# A nanobody against a PIN domain nuclease

Our starting design was a nanobody modelled against a largely helical face of its target, a PIN domain nuclease from the DPANN group. Every structure and every effect on binding described here was computed, not measured.

The target, possibly one domain of the full protein: MGKDICLDTDSIIEYLKGRNAALKKLLLDGTEVYTTSISAFELRLRETNIEEVEAFLKDIKILPFDDISSKIASNTFKELKKKGNPIELKDFFIASIAIKNNCKLLTNNKKHFERVGELELA

The starting nanobody: QVQLVESGGGLVRPGGSLRLSCAASGSISSIIYMGWYRQAPGKQRELVARIYENDQIYYADSVKGRFTISRDNAKNAVYLQMNSLKPEDTAVYYCNALRYKEPDPQYWGQGTQVTVSS

Predicted complex (target, then binder):
Amino acid sequence: MGKDICLDTDSIIEYLKGRNAALKKLLLDGTEVYTTSISAFELRLRETNIEEVEAFLKDIKILPFDDISSKIASNTFKELKKKGNPIELKDFFIASIAIKNNCKLLTNNKKHFERVGELELA
Amino acid sequence: QVQLVESGGGLVRPGGSLRLSCAASGSISSIIYMGWYRQAPGKQRELVARIYENDQIYYADSVKGRFTISRDNAKNAVYLQMNSLKPEDTAVYYCNALRYKEPDPQYWGQGTQVTVSS
């Protein structure tokens, strides 16, 4: 029994380029996957291949950055800043959404996200 | 310093019921969520149920329809009604709270044992 998986932006990009075997396996195994409104925004900034992005996003659930997520993100930001381990703001938003929804985050940037104590990585 | 204290664990036969309680030992404010985790021997701790400040509720798939989380804001307490218990529910159950607070926002209880045996 697995926990739900949440994808960061780079994991989706690498998958669409055929370079994410881990995600390919999860999808073939029927694992339910999510992404965030933050990643959806980043993907939709593309000038080309937007049709491929929208096709992918249609097949998964997009988790919102809501008020509860903002409180979680601010707690995490302040905690890491106090420890001298800041990460980029967008990463706090992504992490907070995953934490709120009890998801494991699938990311190629584990060094950044491992600093977030409440976040579980896939 | 605030502590979460669980009670209500015990031994029960399959199909039975237990009600877990968790109360804060001090005054806490600005709770984002409270909930219950469990850890069976040799397994990772897993979230069972969570209730958020806006009354949104999460249940793990394995307990949906059998467990009900509730809270009493006046007492800063959370409860877990566990019905139709199965041997697979055997675990130490931990109360957990997250508050909107700069230092040490996570609070954990010491756990209460639930054993379901035939």

Numbering runs sequentially along each chain, without an antibody scheme. The nanobody's CDR2 loop lay against the target's Ile68 and its stretch from Ile99 to Asn102. CDR1 and CDR3 met the helix carrying target Lys71 and Ile72, and CDR3 also reached target Asn75 and Glu118.

## The tyrosines of the binding loops

Trial 1 made Y58H, which was predicted to weaken binding. In CDR2, Tyr58 had rested against target Asn102 and hydrogen-bonded to it. The shorter histidine may have fallen short, but the variant could not be placed reliably on the target.

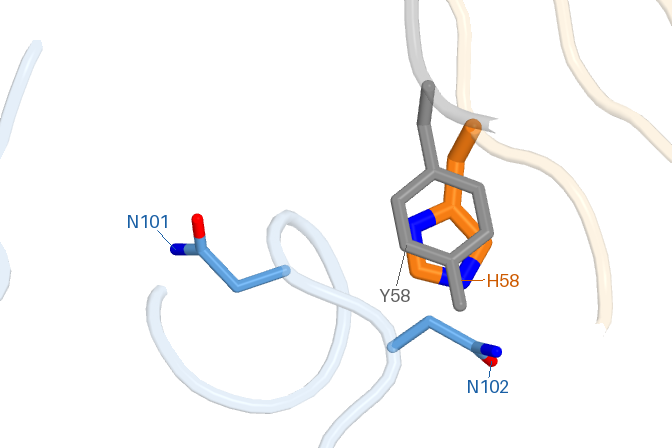
Y58H near target Asn101 and Asn102, with the old side chain in gray, the new one in orange and target residues in blue. Each close-up shows one of several predicted models, with close polar atoms joined by dashes; a bond that most other predictions lack is treated as absent in the text.

Trial 2 combined Y33V and Y52W, and predicted affinity was far lower. CDR1's Tyr33 had only grazed target Ile72, whereas CDR2's Tyr52 had lain against target Ile68 and Lys100, hydrogen-bonding to the latter's backbone. Tryptophan may have crowded that site, though the pose was uncertain and either mutation could have been responsible.

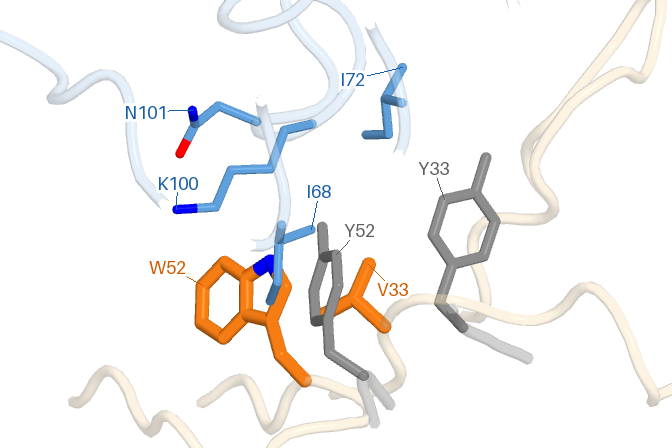
Y52W and Y33V with target Ile68, Ile72, Lys100 and Asn101.

In trial 3, Y33E with Y100N was predicted to weaken binding greatly. CDR3's Tyr100 had leaned on target Lys71, whose long hydrocarbon stem can suit a nonpolar neighbour. Both rings became smaller polar groups, perhaps at the cost of packing, but no dependable pose emerged.

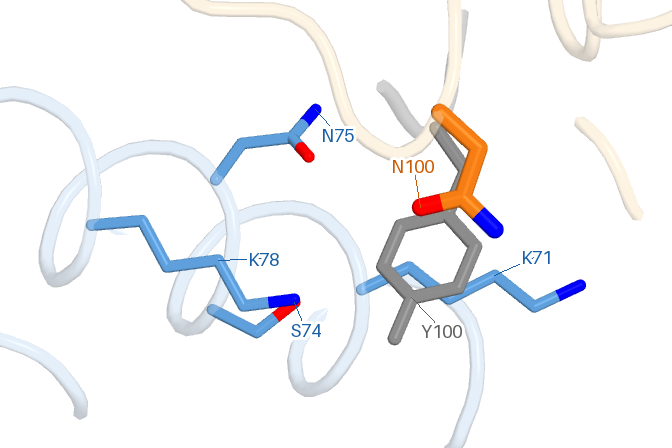
Y100N overlaid on the earlier pose, near target Lys71 and Asn75.

Trial 4 brought Y52F, N54D and Y100V, with much lower predicted affinity. CDR2's Asn54 had touched target Ile68, so aspartate may have put a charge against a hydrophobic side chain. The binder also lost Tyr52's hydroxyl and Tyr100's ring, and its new contacts were unresolved.

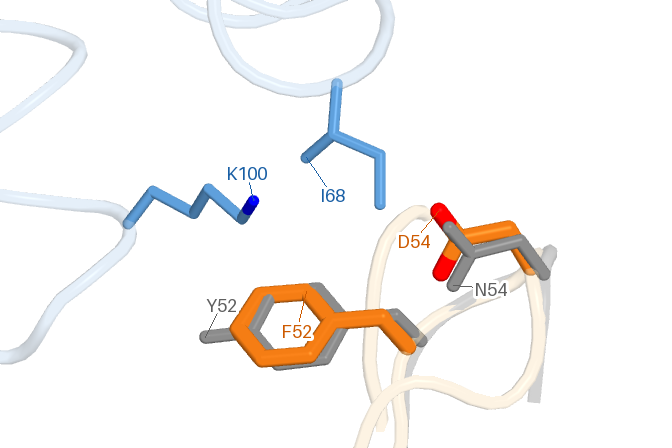
Y52F and N54D beside target Ile68 and Lys100.

With Y58E, Y100D and P105I in trial 5, predicted affinity was far lower. Acids replaced the rings that had met target Asn102 and Lys71, and CDR3 lost a rigid proline that had brushed target Asn75. Without a trustworthy pose, the cause stayed open.

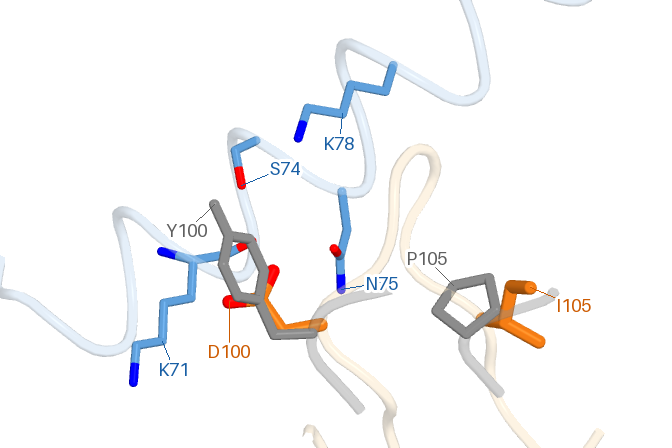
Y100D and P105I overlaid on the earlier pose, near target Lys71, Asn75 and Lys78.

Trial 6 tested Y52H alone, and it was predicted to weaken binding sharply. The variant's placement was uncertain, but a smaller, more polar ring plausibly made a poor partner for target Ile68 and the stem of Lys100.

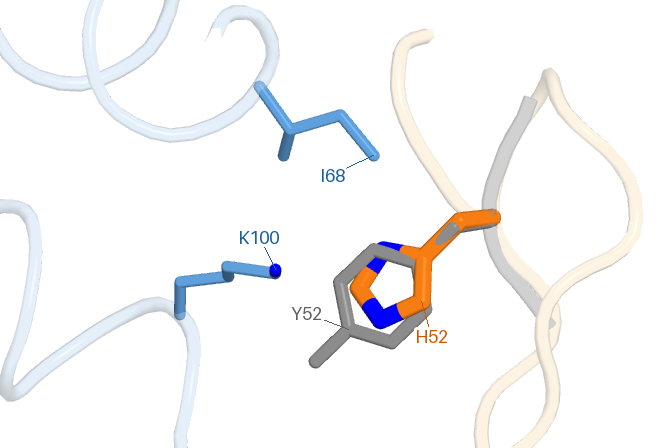
Y52H overlaid on the earlier pose, beside target Ile68 and Lys100.

Trial 7 paired Y52E with Y100H, giving far lower predicted affinity. No reliable complex was found. Burying a glutamate beside target Ile68 would probably be costly, and histidine may not have replaced tyrosine against target Lys71.

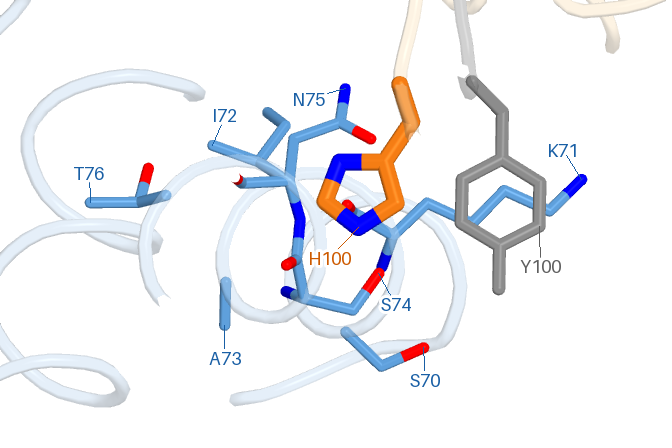
Y100H overlaid on the earlier pose, along target Ser70 to Thr76.

In trial 8, Y33D, R50I and Q106R were together predicted to weaken binding greatly. CDR2's Arg50 had hydrogen-bonded to the backbone of target Ile99, which an isoleucine side chain cannot do. CDR3's Gln106 had touched target Glu118, so arginine offered an opposite charge, but the pose was too uncertain to show any pairing.

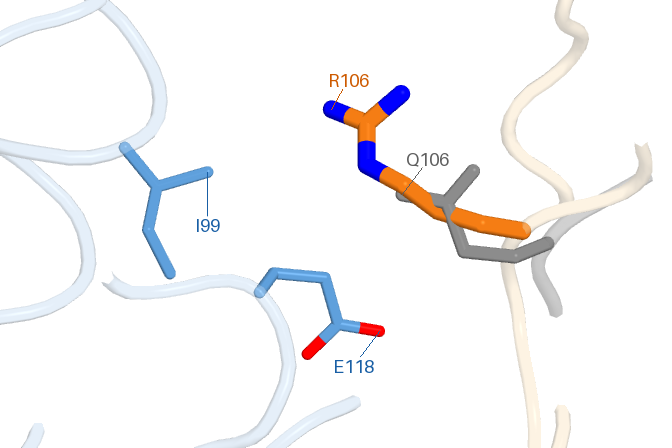
Q106R overlaid on the earlier pose, with target Ile99 and Glu118.

Trial 9 made only Y100R, and predicted affinity was much lower. A positive charge replaced the ring beside target Lys71, itself positive. Repulsion was a reasonable inference, although no settled pose supported it.

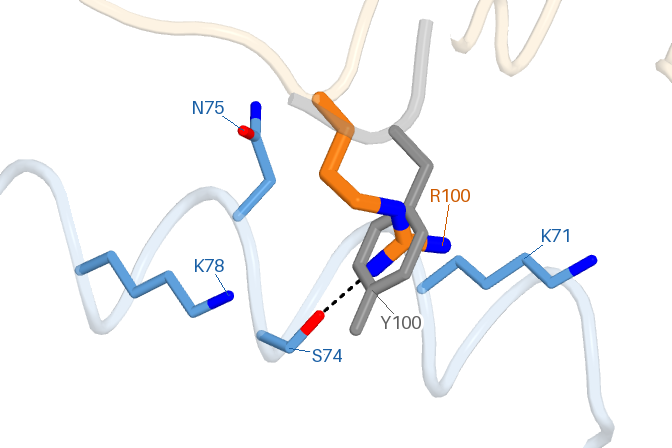
Y100R near target Lys71, Asn75 and Lys78.

Y52F with K101G, in trial 10, left predicted affinity about the same. Phe52 lost the hydrogen bond but still lay against target Ile68 and Lys100, suggesting that the ring mattered more than its hydroxyl. In CDR3, Gly101 kept the backbone hydrogen bond to target Asn75, which needed no side chain, and Pro105 settled against that same residue. The starting nanobody remained the best design so far.

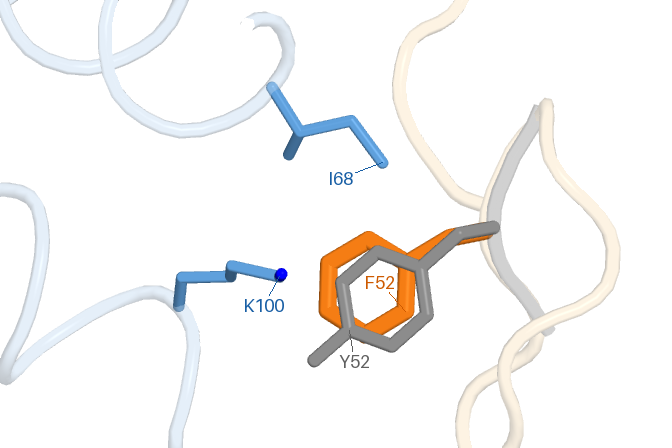
Y52F beside target Ile68 and Lys100.

## CDR3 along the target helix, and the edge of CDR2

Trial 11 combined S30G, Y100L and P105G, which were predicted to weaken binding. CDR1's Ser30 had made no lasting contact, while Tyr100 had met target Lys71 and Pro105 had skimmed target Asn75. The glycines may have loosened their loops, but the new contacts could not be established.

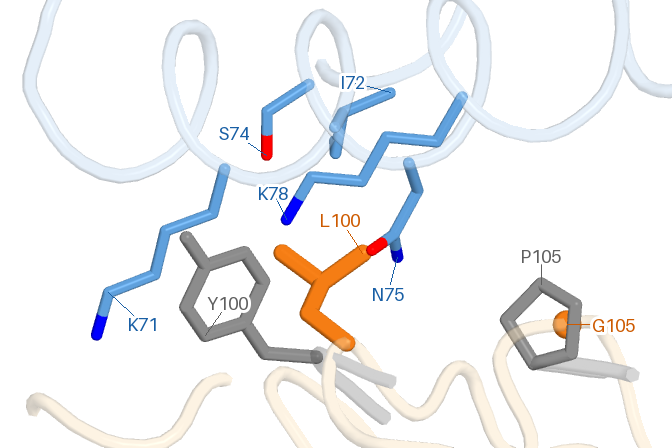
Y100L and P105G overlaid on the earlier pose, near target Lys71, Ile72 and Asn75.

Trial 12 introduced Y58L and L98Y, and predicted affinity was higher. Leu58 gave up tyrosine's contacts with target Asn102 and rested on Asn101 instead. In CDR3, Tyr98 kept leucine's contact with target Ile72 and added a hydrogen bond to Asn75. Elsewhere, binder Glu53 and Gln106 lost packing, and binder Asp104 came near the like-charged target Glu79. Either mutation could have supplied the gain, and both were carried forward.

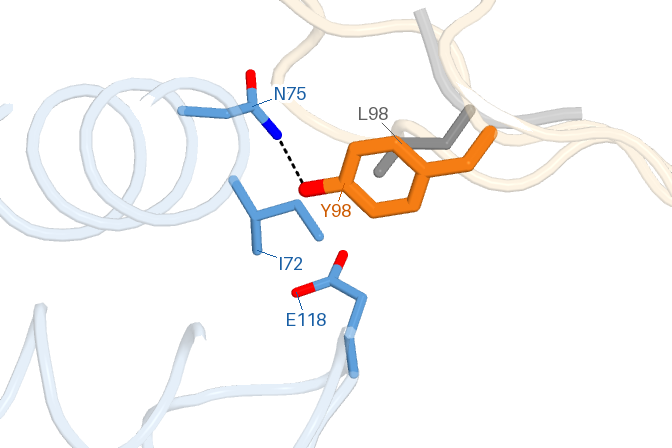
L98Y with target Ile72, Asn75 and Glu118.

Trial 13 added Y100L alone, which was predicted to strengthen binding and gave the best design so far. Leu100 touched target Asn75 as well as Lys71, suggesting that a compact hydrophobic group fitted this helix. Binder Glu53 regained target Ile68, and binder Glu102 met target Glu79 while Asp104 no longer sat close to it. Tyr98's hydrogen bond disappeared, so it was apparently dispensable. The same leucine had appeared in trial 11, where the glycines or the different background may have made the difference.

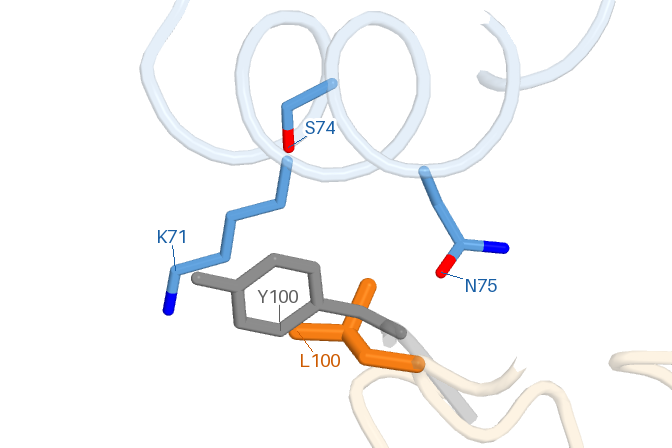
Y100L near target Lys71, Ser74 and Asn75.

In trial 14, E102S with P105G gave lower predicted affinity and was not kept. CDR3's Glu102 had lain against target Lys78 and Glu79 and formed a salt bridge with Lys82, whereas serine merely grazed Glu79. Gly105 kept little of proline's contact with target Glu118, and binder Lys101 lost its backbone bond to target Asn75. New contacts, including binder Arg50 with target Asn102, apparently did not compensate.

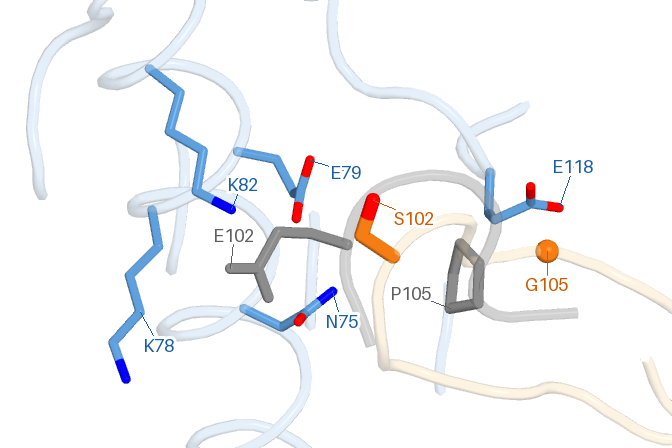
E102S and P105G with target Lys78, Glu79, Lys82 and Glu118.

## Around the target's Ile68 and Ile72

Trial 15 made Y52F, R99K and Q106S, and the set was predicted to strengthen binding. Phe52 stayed against target Ile68 and Lys100 without the hydrogen bond. In CDR3, Lys99 brushed target Asn75, where arginine had lacked a steady contact, and Ser106 hydrogen-bonded to target Glu118, as glutamine had by then done. These contacts did not explain the gain. All three mutations joined the best design so far.

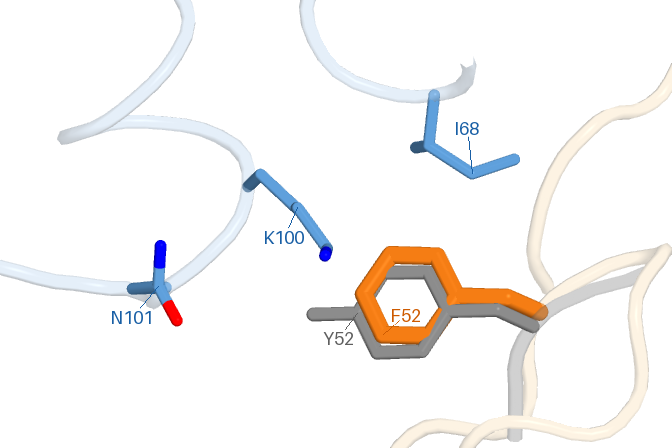
Y52F with target Ile68, Lys100 and Asn101.

With L58F and L100A in trial 16, predicted affinity was far lower. Phe58 met target Asn102 instead of Asn101, while Ala100 lost target Lys71 and scarcely reached Asn75. Binder Arg50 also lost a hydrogen bond to the backbone of target Lys100, although Tyr98 regained its bond to target Asn75. Alanine was plausibly too small, but its effect was not isolated. Neither mutation was kept.

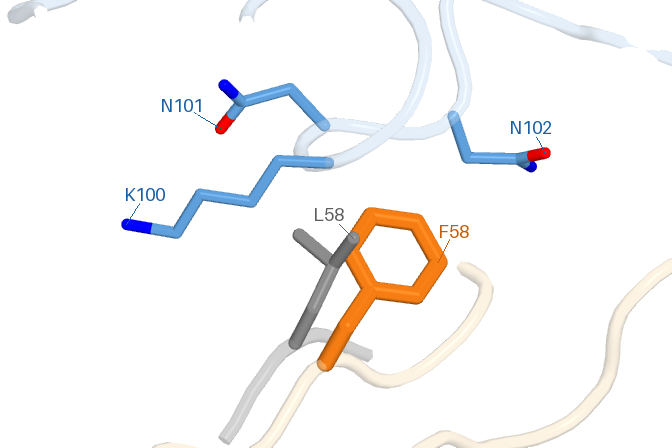
L58F near target Lys100, Asn101 and Asn102.

Trial 17 tested Y33N, which was predicted to weaken binding greatly. Tyr33 had only lightly touched target Ile72 and Ile99, and the variant had no reliable pose. Such slight contacts did not account for the loss; perhaps the ring supported the nanobody's own loops.

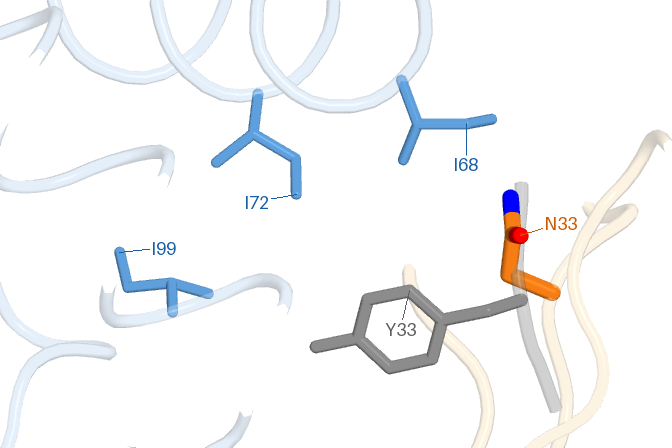
Y33N overlaid on the earlier pose, near target Ile68, Ile72 and Ile99.

## The interface as a whole

The overall best design came from trial 15 and carried Y52F, Y58L, L98Y, R99K, Y100L and Q106S. Its predicted affinity was far higher than the starting nanobody's, with moderate confidence in the modelled interface.

Its sequence: QVQLVESGGGLVRPGGSLRLSCAASGSISSIIYMGWYRQAPGKQRELVARIFENDQILYADSVKGRFTISRDNAKNAVYLQMNSLKPEDTAVYYCNAYKLKEPDPSYWGQGTQVTVSS

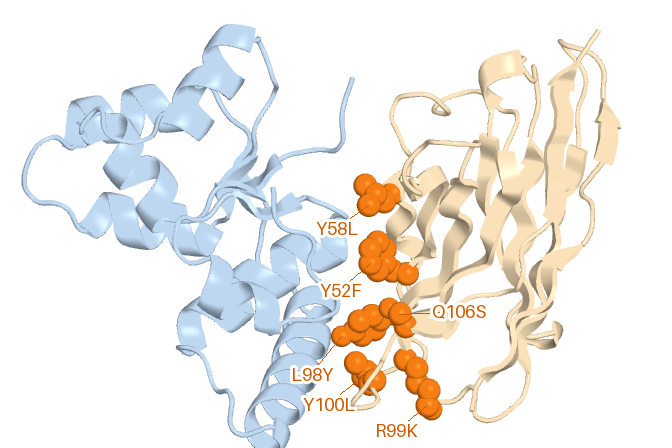
The final complex, with the target in pale blue, the binder in pale orange and side chains that differ from the start as orange spheres.

So what did this target want? The predictions favored hydrophobic cover for its helix: phenylalanine or tyrosine at binder position 52 against target Ile68 and Lys100, Tyr98 over target Ile72, and Leu100 against target Lys71 and Asn75. Binder Leu58 lay by target Asn101, though it and Tyr98 were only shown to help as a pair.

Around that core, the favored design kept polar links from binder to target: Arg50 to the backbone of Ile99 and Lys100, Glu53 to Lys71, Glu102 to Lys82, Ser106 to Glu118, and the backbone of Lys101 to Asn75. None was tested alone.

The predictions also favored keeping the binder's Tyr33, however slight its contacts, and avoiding histidine at 52 or 58 and arginine at 100. Less directly, combined mutations argued against acids in place of the interface tyrosines, small or polar residues at 100, and replacing Pro105.